The surface this nanobody covers on its target, a DUF861 domain-containing protein from Pseudomonadota, is a mix of strands and loops, with acidic, basic and hydrophobic side chains. The structures and binding changes described here are a computational model's predictions, not observations.

Target sequence: MAIENLKGAAAIPSDALEDRGTVDIPLSDPPCTLRGLTKAIVGRDDVQTGVWECSPGRFRRNNPHGEFMHFLSGECTFTSDEGEVLNIQGGDTLFFSPNTEGVWDVHTTVRKVYVLV

Starting nanobody: QVQLQESGGGLVQAGGSLRLSCAKSGRRVILFKIGWFRQAPGKEREFVAAIRLDGSRTNYADSVKGRFTILRDKGMNTAYLQMNSLEPEDTAVYYCAAGRKETTDENAYDFWGQGTQVTVSS

In silico complex, binder last:
Amino acid sequence: MAIENLKGAAAIPSDALEDRGTVDIPLSDPPCTLRGLTKAIVGRDDVQTGVWECSPGRFRRNNPHGEFMHFLSGECTFTSDEGEVLNIQGGDTLFFSPNTEGVWDVHTTVRKVYVLV
Amino acid sequence: QVQLQESGGGLVQAGGSLRLSCAKSGRRVILFKIGWFRQAPGKEREFVAAIRLDGSRTNYADSVKGRFTILRDKGMNTAYLQMNSLEPEDTAVYYCAAGRKETTDENAYDFWGQGTQVTVSS
Repeated sequence: MAIENLKGAAAIPSDALEDRGTVDIPLSDPPCTLRGLTKAIVGRDDVQTGVWECSPGRFRRNNPHGEFMHFLSGECTFTSDEGEVLNIQGGDTLFFSPNTEGVWDVHTTVRKVYVLV
Repeated sequence: QVQLQESGGGLVQAGGSLRLSCAKSGRRVILFKIGWFRQAPGKEREFVAAIRLDGSRTNYADSVKGRFTILRDKGMNTAYLQMNSLEPEDTAVYYCAAGRKETTDENAYDFWGQGTQVTVSS
């Protein structure tokens, strides 16, 4: 049995996170940039966890997997294609079911820990 | 085990069209992208097209831009490659591939299909 430890996720310097380019469908210029850290779990290809960081701006995204998110810092708004509006800040926890689609509007750099399920 | 299975290959006249399908079966796995590659006899395998699952951004090899379209079916875990205006130079075995990581590395594919033959006659 292995324990995966994501120690001090809020304290990891941004430049220690992997550069993951820009969002796929930007709605603002310059496009939001992404950084992250992925924790693989040996023997569990059906689960993934890690840290995700996104710079300010707007973009469209499909979340293809179920996703638990805990936001560590920053502020953003998510508007689903079905009209649900969420105002999100550090301390908030969300669960998205698979294939939740909508628009993210990131007001200040956000960082989250997540589990894809 | 994760398995990818291509279908839809065959013989077609130059200028014609084919649609390839890639079906995923076996254990559920977290995927971030699906790609198509091809290998002609005596040549190295080459990239054809890819789609990212979290935003539907697509990439195409220059040789197929404007002729091929990669698509996915969100509800069925199926990817498609629509191939139009086919040329004899498109003759190859076409492979579906899938990647587990959200990364900018274009070579980060973890699962591969067995391939399906596409033959374009002049």

Numbering is sequential along each chain, with no antibody scheme. Substitutions are always in the nanobody, and each mutant is made from and compared with the running best, initially the starting design.

The first mutant is F32V/R52Y. F32 in CDR1 rests on target Q48 and L116, and R52 in CDR2 forms a salt bridge with target D24. Predicted binding is reduced. The model cannot place the mutant reliably, and either the smaller hydrophobic side chain or the lost charge could be responsible.

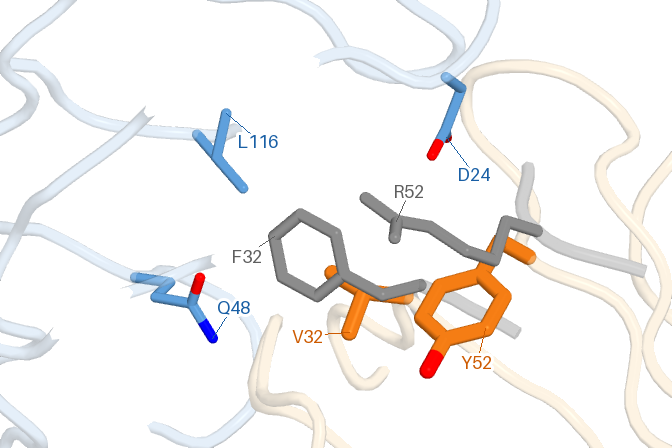
F32V/R52Y near target D24, Q48 and L116, with old side chains gray, new ones orange and target residues blue. Only one of the repeated predictions is pictured each time, with dashes for its possible hydrogen bonds; the text follows the consensus of the predictions, so the two can differ.

In I30S/S56N, I30 of CDR1 pairs its backbone with target D45 and nestles among D46, V47, Q48, H65 and L116, while S56 of CDR2 only grazes target D24. The pair is predicted to be very damaging. No dependable binding mode emerges, plausibly because small, polar serine cannot fill the space isoleucine occupies.

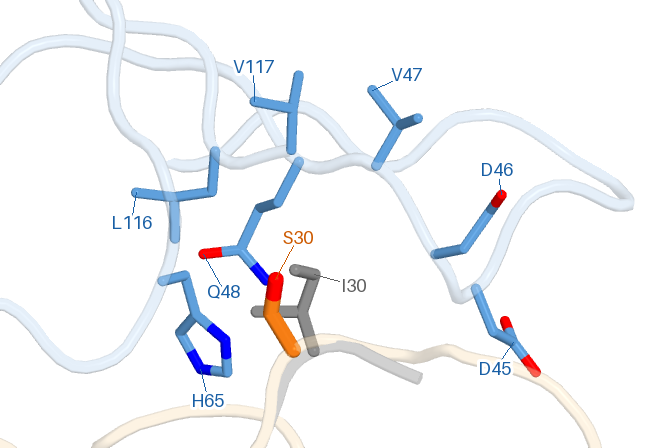
I30S laid onto the earlier pose, near target D45, H65 and L116.

D54T changes a CDR2 aspartate that forms a salt bridge with target R61 and backbone hydrogen bonding with N62, but also lies near the like-charged D24. Predicted binding is greatly improved, and this becomes the running best. Threonine keeps the backbone link, lies against target R61 and P64, and hydrogen bonds to D24. Turning a repulsion into a hydrogen bond probably outweighs the lost salt bridge. Elsewhere, nanobody K101 pairs with target E18.

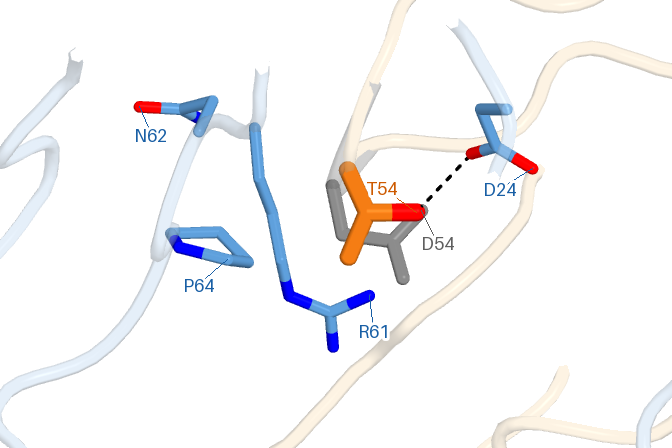
D54T with target D24, R61, N62 and P64.

R52N/T103Y replaces the arginine paired with target D24 and a CDR3 threonine that hydrogen bonds to target E18. Predicted binding is essentially unchanged, so the running best stays. N52 hardly reaches D24, while Y103 lies against target R20 and L34. The new aromatic contact may offset the lost salt bridge, or neither may matter much.

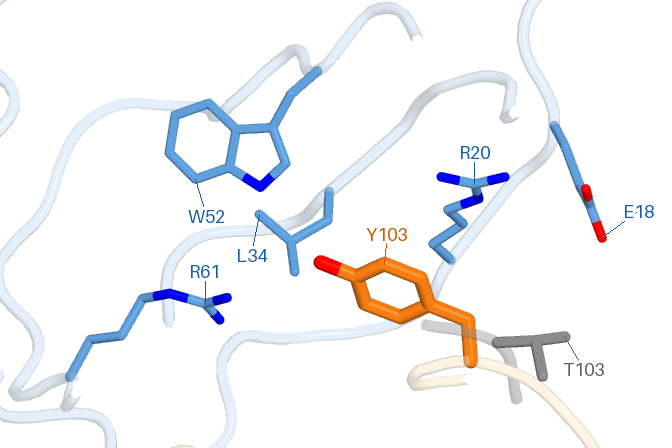
T103Y with target E18, R20 and L34.

I30V/G55P alters the isoleucine lodged by target H65 and L116, along with a CDR2 glycine whose backbone hydrogen bonds to target D24. This is predicted to be very harmful, and the pose becomes uncertain. Valine offers less hydrophobic bulk, and proline restricts the backbone and lacks an amide hydrogen, so either could be at fault.

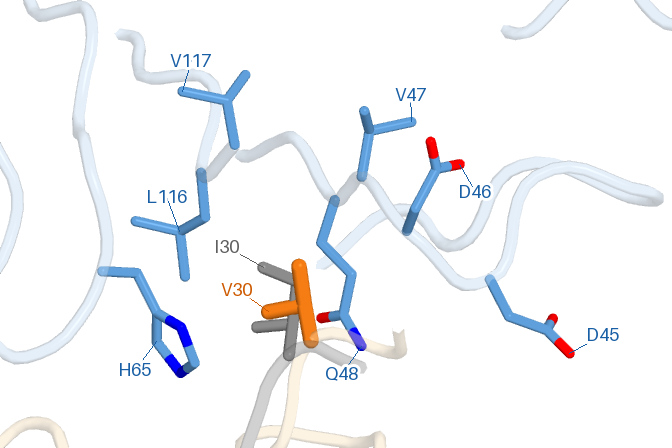
I30V with target D45, V47, H65 and L116.

I30D/T54M changes the same isoleucine and the threonine that links target D24, R61 and N62. Predicted binding is sharply reduced. The model finds no convincing complex. Aspartate would bring negative charge beside target D45 and D46, and methionine cannot reproduce threonine's hydroxyl bond.

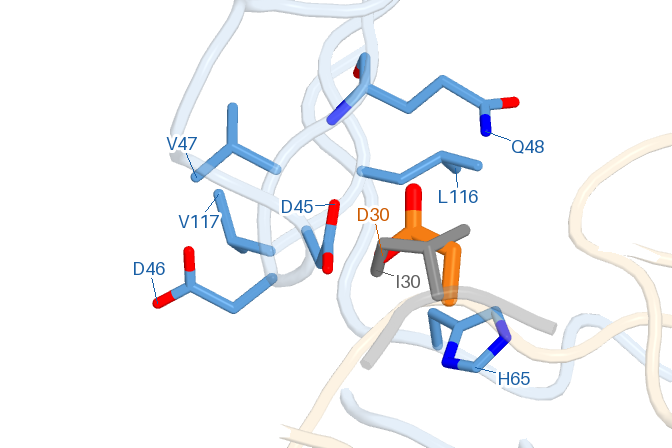
I30D laid onto the earlier pose, near target D45, D46 and L116.

Next is G55A/R100G. G55 bonds to target D24, and R100 in CDR3 forms a salt bridge with target D45 and a backbone hydrogen bond to Q48. The combination is predicted to be damaging. A55 touches target D24 and I25 without the hydrogen bond, and G100 retains only the link to Q48. Both lost polar interactions may contribute.

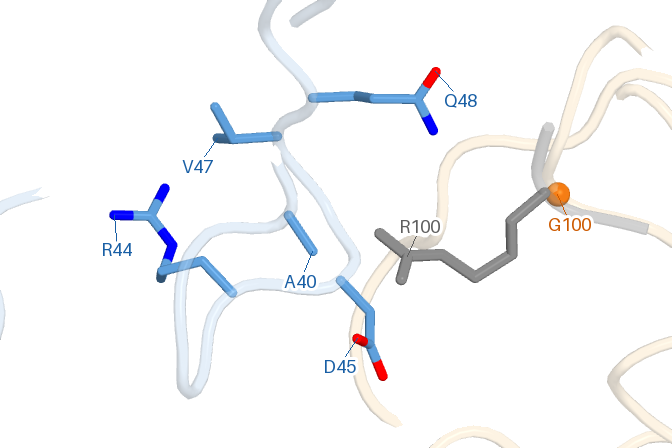
R100G with target D45, V47 and Q48.

In R28I/L53V, R28 of CDR1 hydrogen bonds to the backbone of target D46 and V117, while L53 of CDR2 meets target P64 and bonds through its backbone to N62. Predicted binding is reduced. V53 preserves leucine's contacts, but I28 only brushes target D45 and D46. The likelier cause is position 28, where isoleucine has no side-chain hydrogen bond donor.

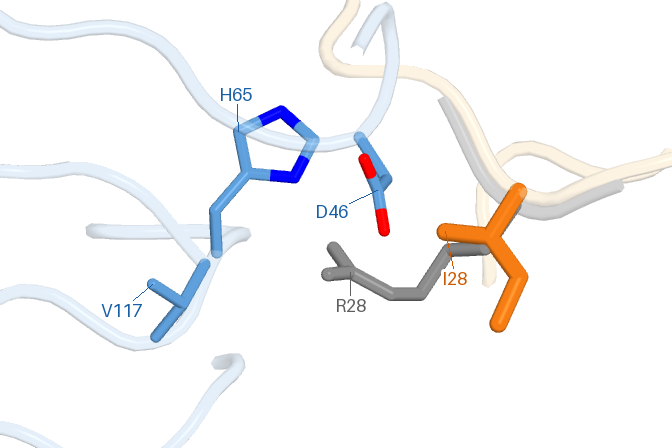
R28I with target D46, H65 and V117.

E102H replaces a CDR3 glutamate that has a salt bridge to target R61 and a backbone hydrogen bond to R20. It is predicted to be harmful. Histidine keeps the backbone bond but loses the salt bridge, and neighboring K101 parts from target E18. A negative charge appears to suit this spot between target arginines.

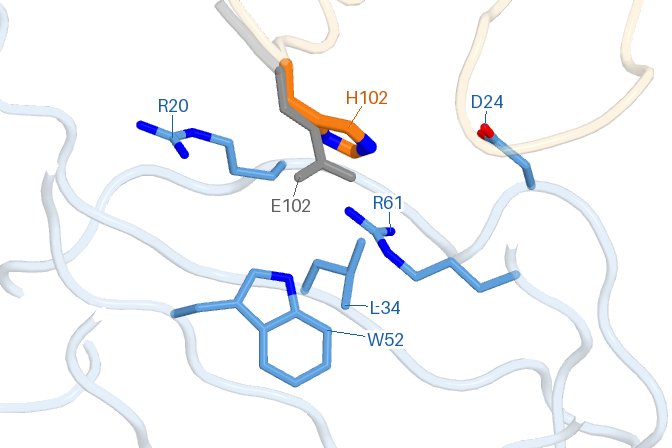
E102H with target R20, W52 and R61.

R52G/G55Y changes two residues that hold target D24, one by charge and one through its backbone. Predicted binding is greatly reduced. G52 makes no lasting contact, and Y55 settles against target I25, R60 and R61, while nanobody L53 loses target N62 and P64. The bulky ring may push CDR2 out of position just as its hold on D24 weakens.

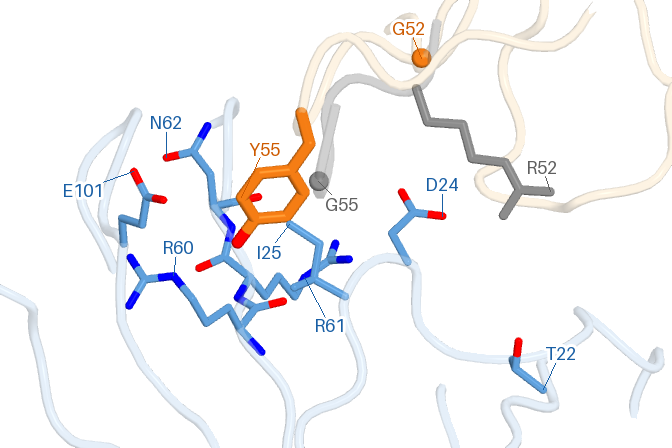
R52G/G55Y with target D24, I25, R60 and R61.

L53V/K101Y pairs a substitution beside target N62 and P64 with one at a CDR3 lysine that bridges to target E18 but sits near the like-charged R20. The pair is predicted to be tolerated, with no clear gain, and is not kept. V53 again retains its contacts, and Y101 leans on target T38 and Q48. The E18 salt bridge seems replaceable.

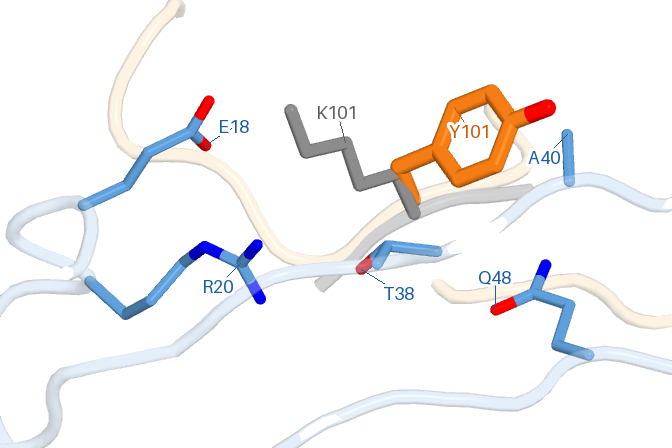
K101Y with target E18, R20, T38 and Q48.

I30E changes only the isoleucine surrounded by target D46, V47, Q48, H65 and L116. Predicted binding is severely reduced, and no trustworthy pose remains. This result belongs to position 30 alone, and suggests that a carboxylate fits poorly in a partly hydrophobic site bordered by aspartates.

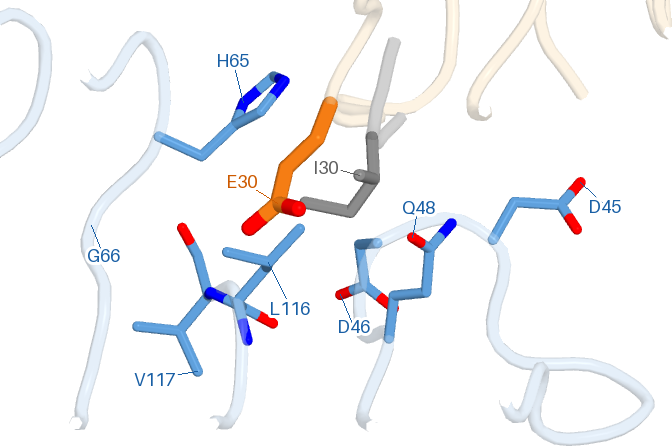
I30E laid onto the earlier pose, near target D45, D46, H65 and L116.

I30Y/G55Y puts tyrosines in place of that isoleucine and the glycine bonded to target D24. This is predicted to be harmful. Y30 reaches target Q48, H65, L116 and V117, but the backbone pairing with D45 disappears, as do the hydrogen bonds of nanobody R28. Y55 touches target I25 and loses D24. The rings probably find contacts at the expense of both loops' fit.

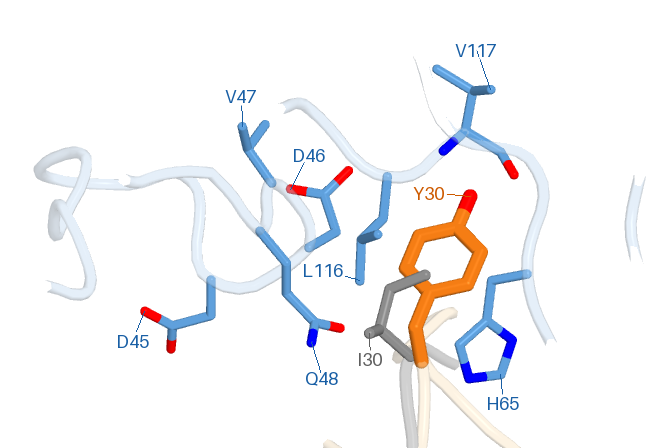
I30Y with target D45, Q48, H65, L116 and V117.

In S56D/T104S, S56 has no persistent target contact, and T104 in CDR3 rests against target R20. The pair is predicted to be advantageous and becomes the running best. D56 stays clear of the target and S104 still meets R20, so their own contacts do not explain the gain. It may be indirect, since nanobody R100 adds a hydrogen bond to the backbone of target D45, and nanobody E102 adds one to target W52.

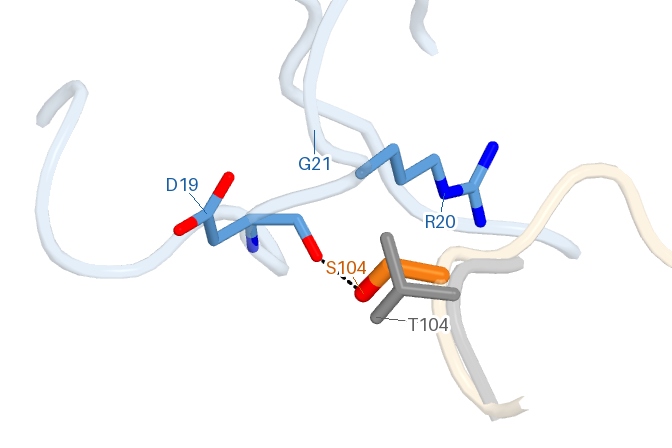
T104S with target D19, R20 and G21.

R28K exchanges the arginine that hydrogen bonds to the backbone of target D46 and V117. It is predicted to be harmless, though no better, and the arginine stays. Lysine keeps the bond to V117 and lies along D46. Given the earlier isoleucine mutant, a long, positive hydrogen bond donor may be what counts here.

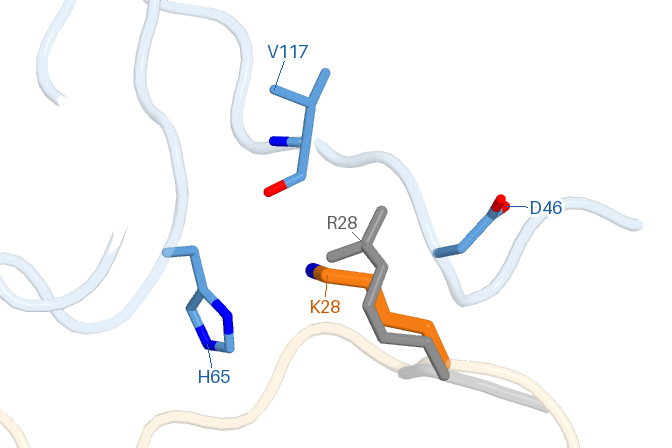
R28K with target D46, H65 and V117.

T54D/G55N changes the adjacent residues that both hydrogen bond to target D24. Predicted binding is strongly reduced, and the model no longer settles on a pose. Aspartate presumably restores the repulsion with D24. The starting design holds a pose with D54, however, so replacing glycine may add to the damage.

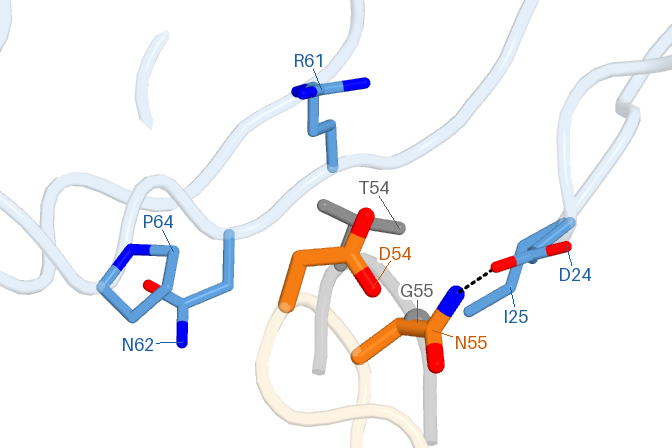
T54D/G55N with target D24, R61 and N62.

V29I/L31I alters CDR1 on either side of I30, where V29 touches target D45 and the backbone of L31 hydrogen bonds to target H65. Predicted binding is improved, and both substitutions are kept. The isoleucines preserve those contacts, while nanobody F32 gains target P64 and H65, and S104 leaves target R20. CDR1 may sit more snugly, though neither substitution can be credited alone.

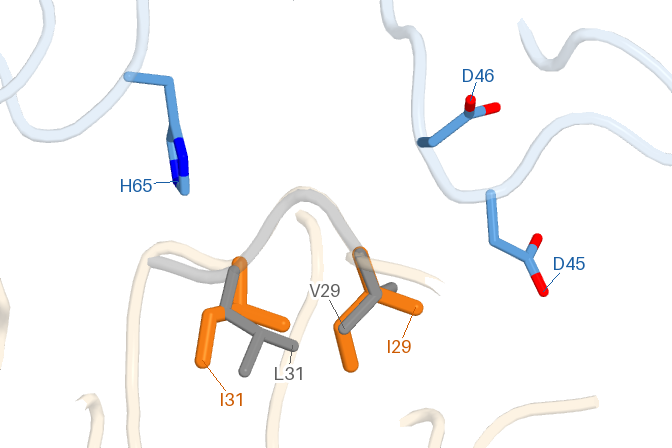
V29I/L31I with target D45, D46 and H65.

The best design overall carries V29I/L31I/D54T/S56D/T104S. Its predicted binding is greatly improved over the start, and its interface is modelled with confidence.

Final nanobody: QVQLQESGGGLVQAGGSLRLSCAKSGRRIIIFKIGWFRQAPGKEREFVAAIRLTGDRTNYADSVKGRFTILRDKGMNTAYLQMNSLEPEDTAVYYCAAGRKETSDENAYDFWGQGTQVTVSS

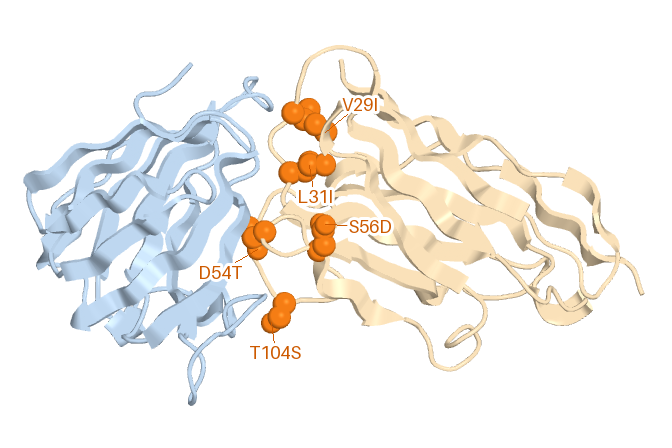
The final complex, with the target pale blue, the nanobody pale orange and side chains that differ from the start as orange spheres.

The predictions favor a hydrophobic CDR1 against target P64, H65, L116 and V117, centered on I30 and supported by F32. Every mutant that replaces I30 fares worse, although only glutamate is tested alone. Around this core, they favor positive side chains facing the target's D45–D46 loop: arginine or lysine at nanobody position 28 and, less certainly, arginine at 100.

In CDR2, the predictions favor neutral, hydrogen-bonding threonine at 54 and glycine at 55, with R52 and R57 paired to target D24. The case for G55 rests on double mutants, and R52 can be replaced in at least one combination. In CDR3, they favor glutamate at 102, facing target R61 and W52, while positions 101 and 103 appear to accept tyrosine. They argue against acidic side chains at 30 or 54, next to the target's aspartates, and against bulk that costs the backbone hydrogen bonds to target D24, D45 and N62.